The target is a nonstructural protein, or possibly one domain of it. Its binding site spans helix, strand and loop residues, mixing hydrophobic side chains with polar groups and exposed backbone.

Target sequence: MKYPIYVIRDIKTTYLTPTIDFNDASAMRNFSHVLKQEGSVLHSSPQDYSLWKIGVFDNETGDLENMLPELVMEGSSVPQE

The starting design was a 73-residue minibinder that met the target mainly through its first helix.

Starting sequence: SNLSPAEIRRLIRIVDVAMFESYGQLSILQQQLEEAEDDGDEERQERIEELMRIIERDLEVLRQMLAVLRRMQ

Predicted starting complex, target first:
């Protein structure tokens, strides 16, 4: 199956370690979970972080498909509840 | 010597990313579990549920690590 690849970007340093998720909605929800977690740096400085989609991974073939990085969500715009 | 404030923030960020990865894995496994349930494949259901329990346990450890790191700030 093909899974989109997401990264969290720290605007003051770099893009962080990439990971996969089922789709944009799931990745956005999971990013929001981390931003709502007390103790996290995403929670304390949400304006420094954003969620990006950078490619697609096929877990049956091992193929990696490139795409232009696409902004999915800004940390500062994470919806309340 | 102890960790600097910058080093603590860096460790917190590493834990944040690990939590994001773990949530993504749970999302994929939840979708695969629904497919296995629809197919009536009980053996696959059990394997998926066991993997989900492992990742949920990892998330609990990560939350504990955040609590410790937050106290060091």
């Amino acid at each position: 199956m093909k899974y989109p690849i997401y990264v969290i970007r720290d605007i003051k340093t770099t893009y962080l370690t990439p990971t996969i998720d089922f789709n944009d909605a799931s990745a956005m929800r999971n990013f929001s979970h981390v931003l709502k977690q007390e103790g996290s740096v995403l929670h304390s400085s949400p304006q420094d972080y954003s969620l990006w989609k950078i490619g697609v991974f096929d877990n049956e073939t091992g193929d990696l498909e490139n795409m232009l990085p696409e902004l999915v969500m800004e940390g500062s715009s994470v919806p309340q509840e | 010597s102890n960790l600097s404030p910058a080093e603590i923030r860096r460790l917190i960020r590493i834990v944040d990313v690990a939590m994001f990865e773990s949530y993504g894995q749970l999302s994929i496994l939840q979708q695969q579990l629904e497919e296995a349930e629809d197919d009536g494949d009980e053996e696959r259901q059990e394997r998926i549920e066991e993997l989900m329990r492992i990742i949920e346990r990892d998330l609990e450890v990560l939350r504990q690590m955040l609590a410790v790191l937050r106290r060091m700030q």

All structures and outcomes below were computed, and none was confirmed by experiment. Each mutant was made from the current lead, the best binder design up to that point.

I12V+V17E changed two hydrophobic residues on the first helix: I12 rested against target S40 and V41, and V17 against target L16. Next to the starting design, this mutant was predicted to bind far worse, and it could not be placed reliably on the target. A charge beside a leucine may have been costly, although the shorter side chain at position 12 could also have contributed.

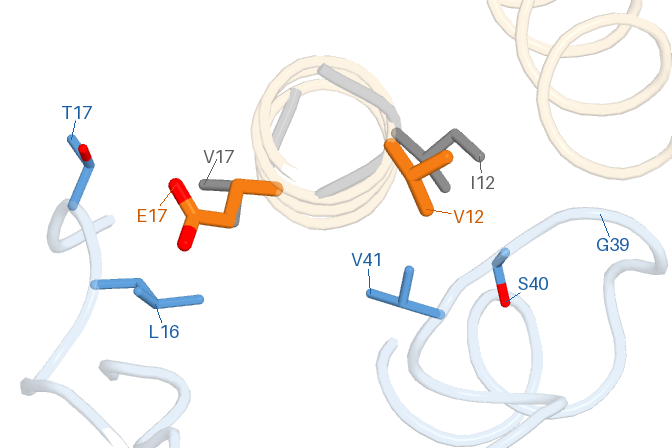
I12V+V17E overlaid on the starting pose near target L16, S40 and V41, with old side chains gray, new ones orange and target residues blue. Dashes in these pictures mark polar contacts in a single prediction; some don't hold up in repeat predictions, and the text doesn't count them.

Q31H+R63K replaced a glutamine lying against target F22 and a second-helix arginine that grazed target Q37. The predicted grip was tighter than before, and this mutant became the current lead. H31 touched target M1 as well as F22, while K63 settled against Q37. A flat imidazole may suit those nonpolar neighbours, but either mutation could account for the gain.

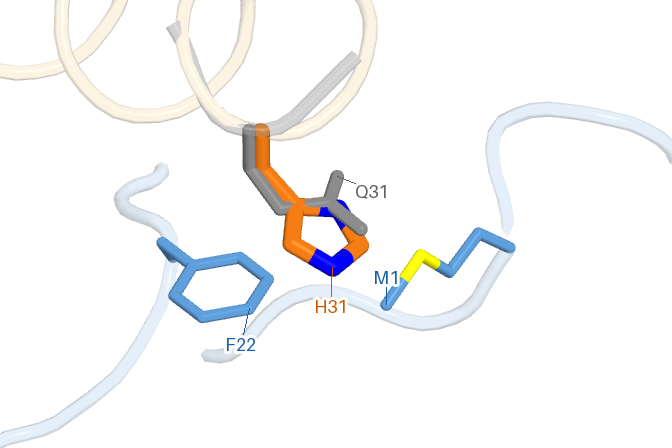
Q31H beside target M1 and F22.

H31F exchanged the ring touching target M1 and F22 for a purely hydrophobic one. Predicted binding was lower, so histidine stayed. Phenylalanine reached the same two residues, and the contacts therefore do not explain the difference.

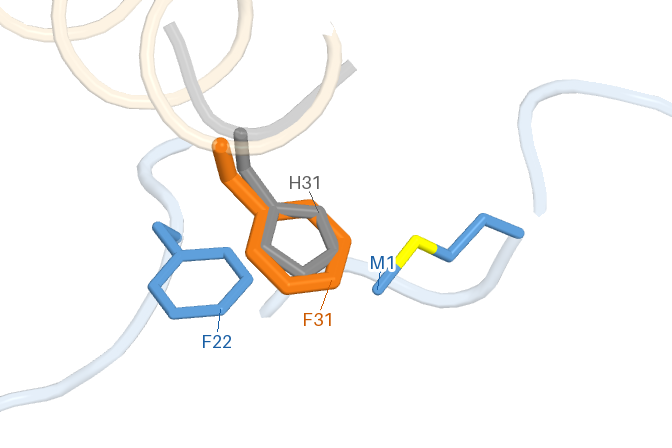
H31F beside target M1 and F22.

D16L+G24M+H31L altered that histidine, a glycine skimming target I20, D21 and N30, and an aspartate. The aspartate sat among target V34, S40 and L42 and hydrogen-bonded to the backbone of V41. Computed binding worsened sharply, leaving no dependable pose. Leucine's side chain cannot make that hydrogen bond, and methionine may have crowded the space beside the glycine, but the three effects were not separated.

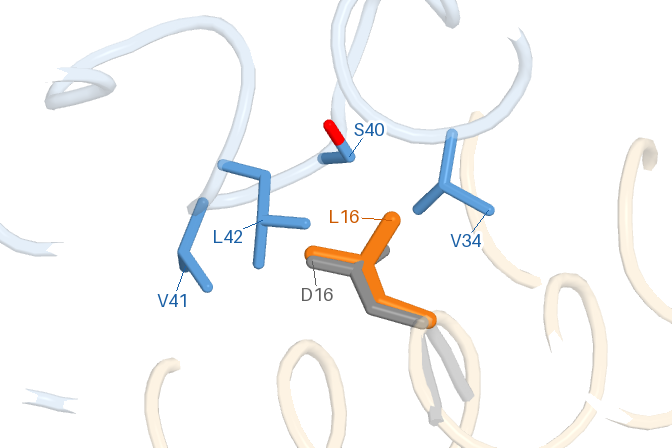
D16L overlaid on the lead's pose, with target V34, S40, V41 and L42.

D16Q changed only the aspartate that held the backbone of target V41. After this mutation, the binder was expected to bind far more loosely, and its placement was uncertain. Since glutamine is also polar, the target's loop probably favors aspartate's short reach, its negative charge, or both.

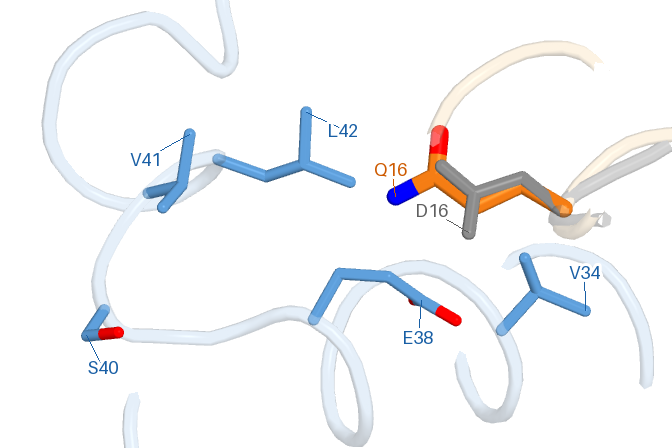
D16Q with target V34, E38, S40, V41 and L42.

I12R put a long, charged side chain where isoleucine had leaned on target S40 and V41. Once it was made, the modelled interaction was strengthened, giving a new lead. R12 kept the contact with target V41 and hydrogen-bonded to S44 and the backbone of G39 and S40. Binder D16 also gained a bond to the backbone of target L42, and binder L66 met target G39. Arginine probably suits this loop because its stem supplies nonpolar contact while its tip donates hydrogen bonds.

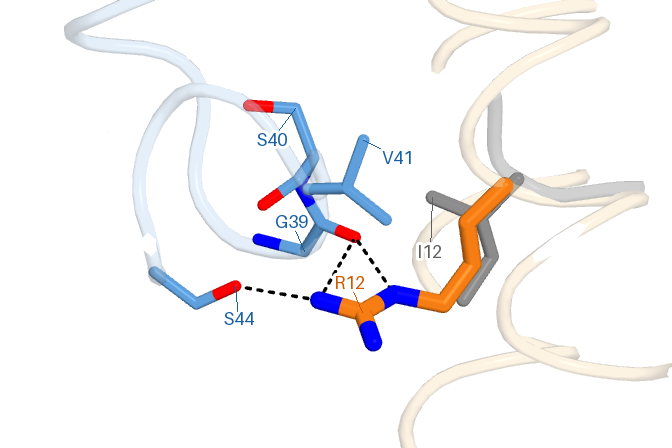
I12R with target G39, S40, V41 and S44.

S27P replaced a serine that hydrogen-bonded to target S26 and N30. Compared with the current lead, the mutant was predicted to bind far worse. Proline touched target F22 instead, and the bond from binder Q32 to target Y3 also disappeared. Besides lacking a hydroxyl, proline has no backbone NH, so it may have distorted the helix.

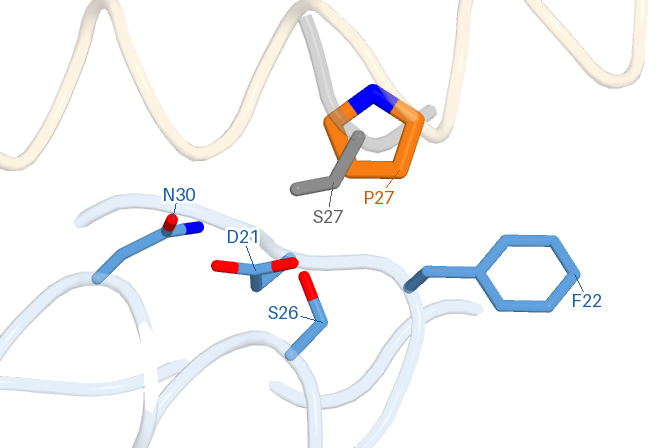
S27P with target D21, F22, S26 and N30.

R9T+S27E changed the same serine along with an arginine resting on target V41. The computed grip was much looser than before, with no trustworthy arrangement of the two chains. Glutamate may be too large for the serine's niche, though a cost from R9T cannot be excluded.

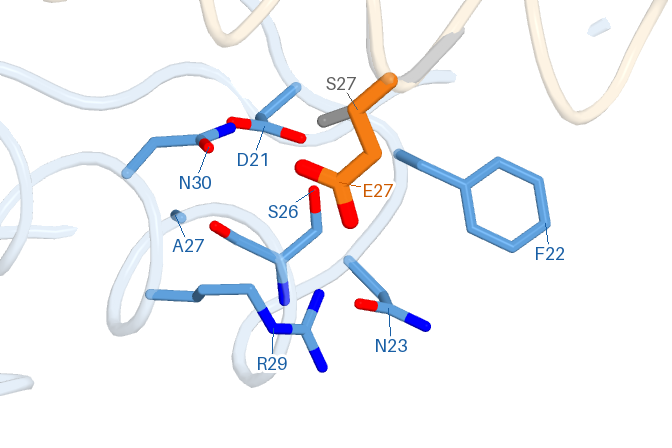
S27E overlaid on the lead's pose near target F22, S26, R29 and N30.

Y23H+Q25V+S27T again changed the serine, together with a glutamine that brushed target I20 and a tyrosine. The tyrosine lay along target N30, H33 and V34, and its backbone hydrogen-bonded to N30. For this mutant, predicted binding was far lower, and no reliable contacts could be read. Histidine may cover less of the target's helix, while valine and threonine, which branch close to the backbone, tend to weaken helices.

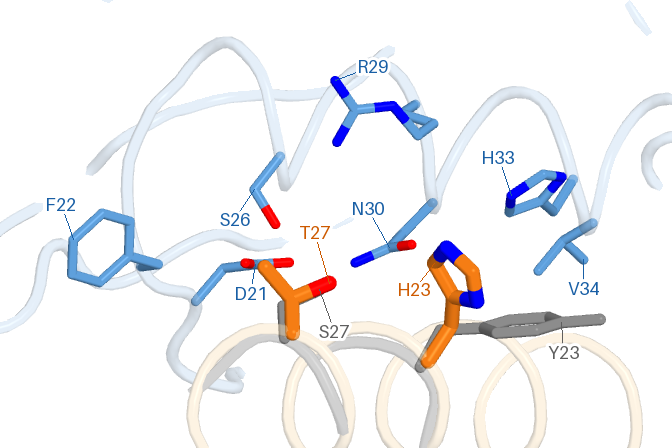
Y23H+S27T overlaid on the lead's pose near target S26, N30, H33 and V34.

R12M+F20M replaced the arginine bonded to target G39, S40 and S44, and a phenylalanine nestled among target Y6, I8, T19, N30, F31 and L51. Modelled binding worsened greatly, and the binder's position was unresolved. Methionine cannot reproduce arginine's hydrogen bonds, a plausible cause, although the share owed to F20M is unknown.

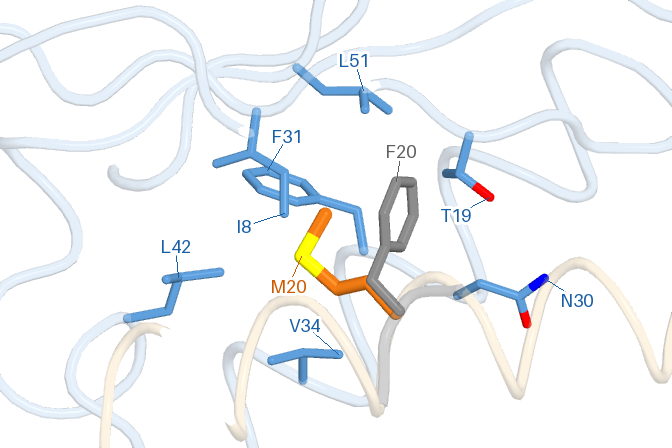
F20M overlaid on the lead's pose near target I8, T19, N30, F31 and L51.

R13Q replaced an arginine that formed a salt bridge with target D10, hydrogen-bonded to T13 and touched L16. After this change, the binder was predicted to bind more tightly, and the mutant became the current lead. Q13 hydrogen-bonded to target D10 and Y49 and lay against L16 and V41, while binder R9 eased away from V41. Exposed salt bridges often contribute little because water competes for both charges, so a well-fitting neutral amide may have served better.

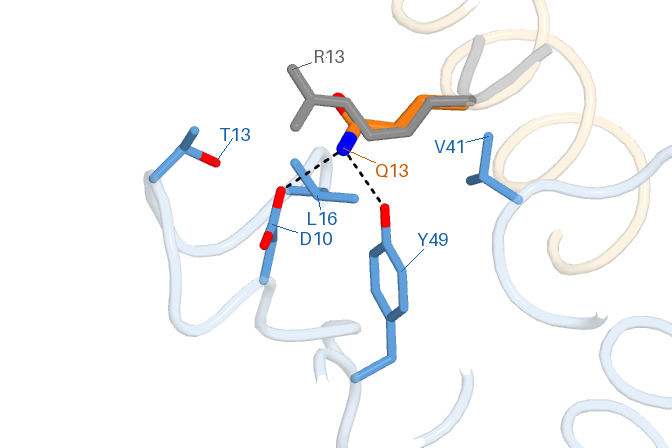
R13Q with target D10, T13, L16, V41 and Y49.

R9F placed an aromatic ring where arginine now only grazed target V41. The computed interaction was preserved at about the level of the current lead, which kept R9. F9 did settle against V41, but this contact apparently added little.

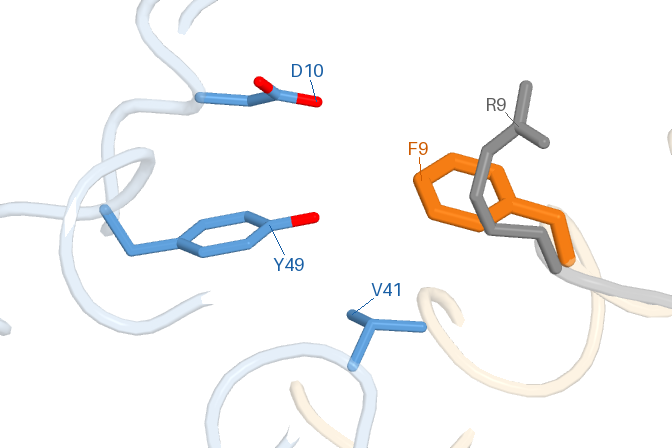
R9F with target D10, V41 and Y49.

F20L+A67R+R70K involved both helices. F20 occupied the patch around target I8, F31 and L51, A67 had no lasting partner, and R70 formed a salt bridge with target E38. Next to the current lead, this mutant was predicted to bind better, and all three mutations were carried forward. L20 touched target I8, N30, F31 and V34, K70 kept the salt bridge while lying against E38 and G39, and R67 remained without a partner. Binder R9 also gained a hydrogen bond to target Y49, and binder V17 reached target T17. The smaller leucine may have let the helix seat differently, but no mutation here was tested alone.

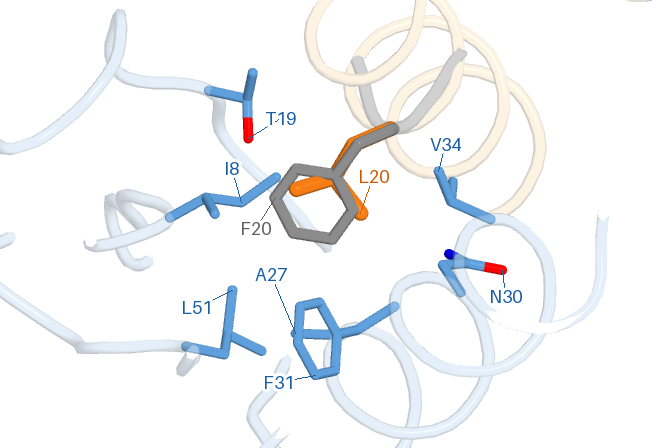
F20L near target I8, N30, F31, V34 and L51.

E34A trimmed a first-helix glutamate that had no persistent contact with the target. The predicted grip was essentially no tighter or looser, and the lead was unchanged. Alanine found no partner either, as would be expected outside the interface.

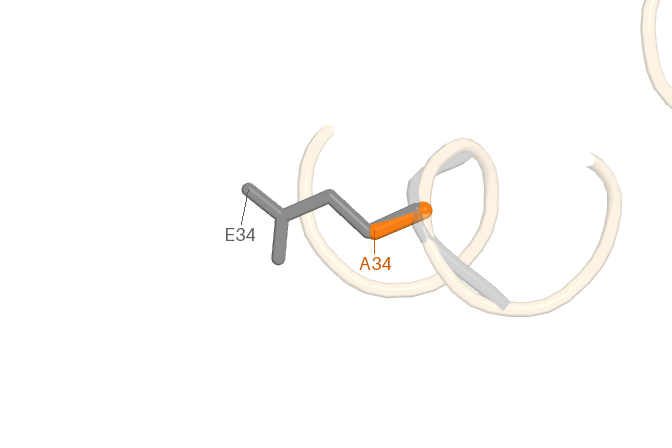
E34A, with no target residue near enough to draw.

V17Y+M19N+G24H changed a valine against target L16 and T17, a methionine against Q37, and the glycine near I20, D21 and N30. Computed binding was much lower, and no convincing complex emerged. Two bulky rings may have held the helix off the surface, while asparagine offers less nonpolar contact than methionine.

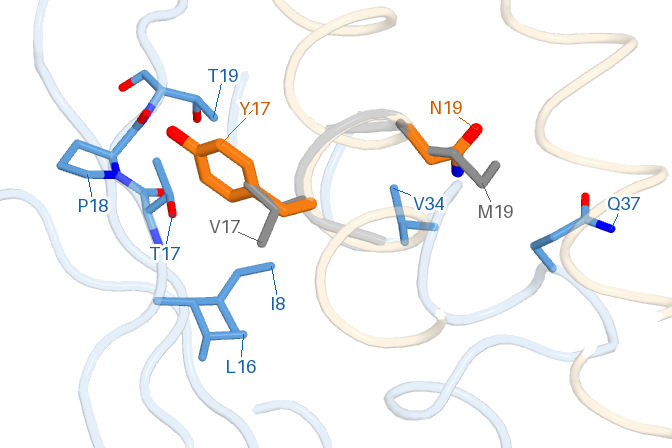
V17Y+M19N overlaid on the lead's pose near target L16, T17, V34 and Q37.

Q13E+V17I+Y23R altered the glutamine bonded to target D10 and Y49, the valine on L16 and T17, and the tyrosine along N30, H33 and V34. Predicted binding worsened steeply, and the pose was too uncertain to interpret. Repulsion between binder E13 and target D10 is one possible cause, and loss of the tyrosine ring is another.

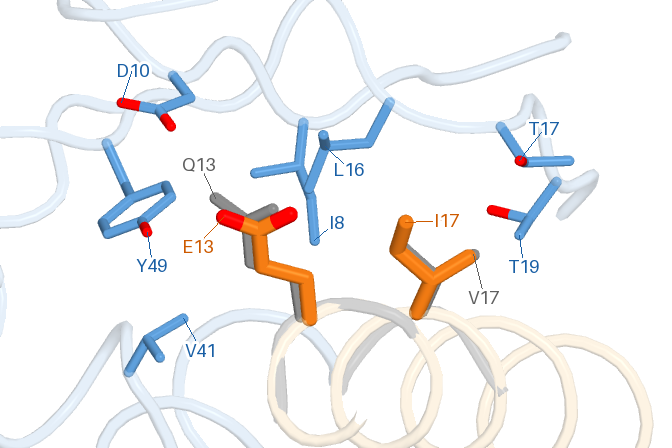
Q13E+V17I overlaid on the lead's pose near target D10, L16, T17 and Y49.

D16M+V17H+S27T replaced that valine, the aspartate holding the backbone of target V41 and L42, and the serine bonded to S26 and N30. Afterward, the binder was expected to bind far more loosely, and it had no well-defined placement. In light of D16Q, losing the aspartate could have been enough by itself.

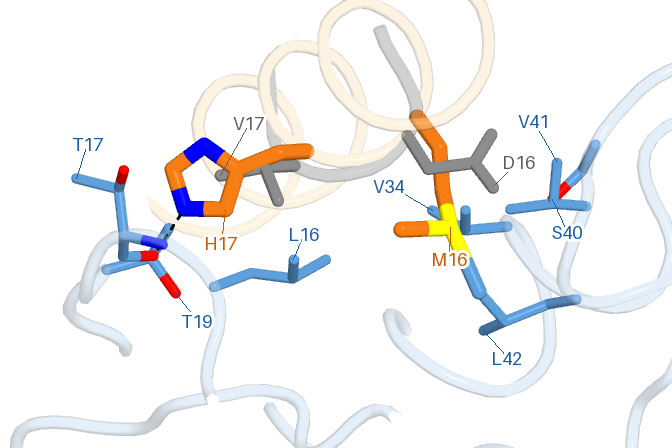
D16M+V17H near target L16, T17, S40, V41 and L42.

The best design overall carried I12R+R13Q+F20L+Q31H+R63K+A67R+R70K. It was predicted to bind far better than the starting design, through a confidently modelled interface.

Final sequence: SNLSPAEIRRLRQIVDVAMLESYGQLSILQHQLEEAEDDGDEERQERIEELMRIIERDLEVLKQMLRVLKRMQ

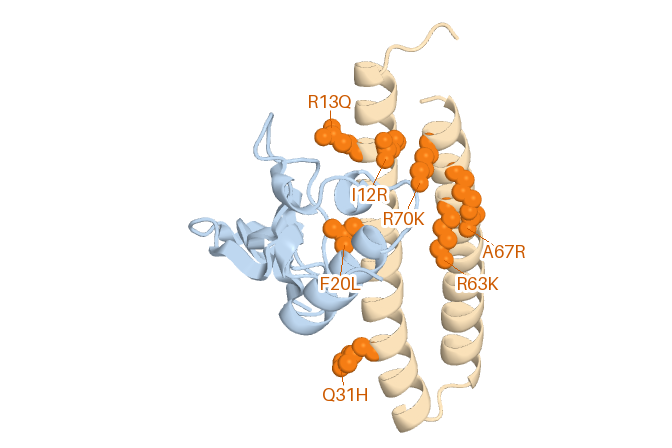
The final complex, with the target pale blue, the binder pale orange and side chains that differ from the start as orange spheres.

The predictions favor a binder whose first helix hydrogen-bonds to the target's backbone from G39 to L42, using arginine at position 12 and aspartate at 16. They also favor glutamine at 13, facing target D10 and Y49, and serine at 27, facing target S26 and N30.

Nonpolar contact in the best design came from binder V17, M19, L20, Y23 and I28, with histidine preferred over phenylalanine at 31, beside target F22. On the second helix, binder K63, L66 and K70 lined the target's loop from Q37 to S40, although L20, K63 and K70 were favored only within combinations.

The clearest things to avoid are replacing binder D16, even with glutamine, and putting proline at 27. Bulk at 24, charged or large residues at 17, and replacements of Y23 also fared badly in the predictions, but always alongside other mutations, so those warnings are less certain.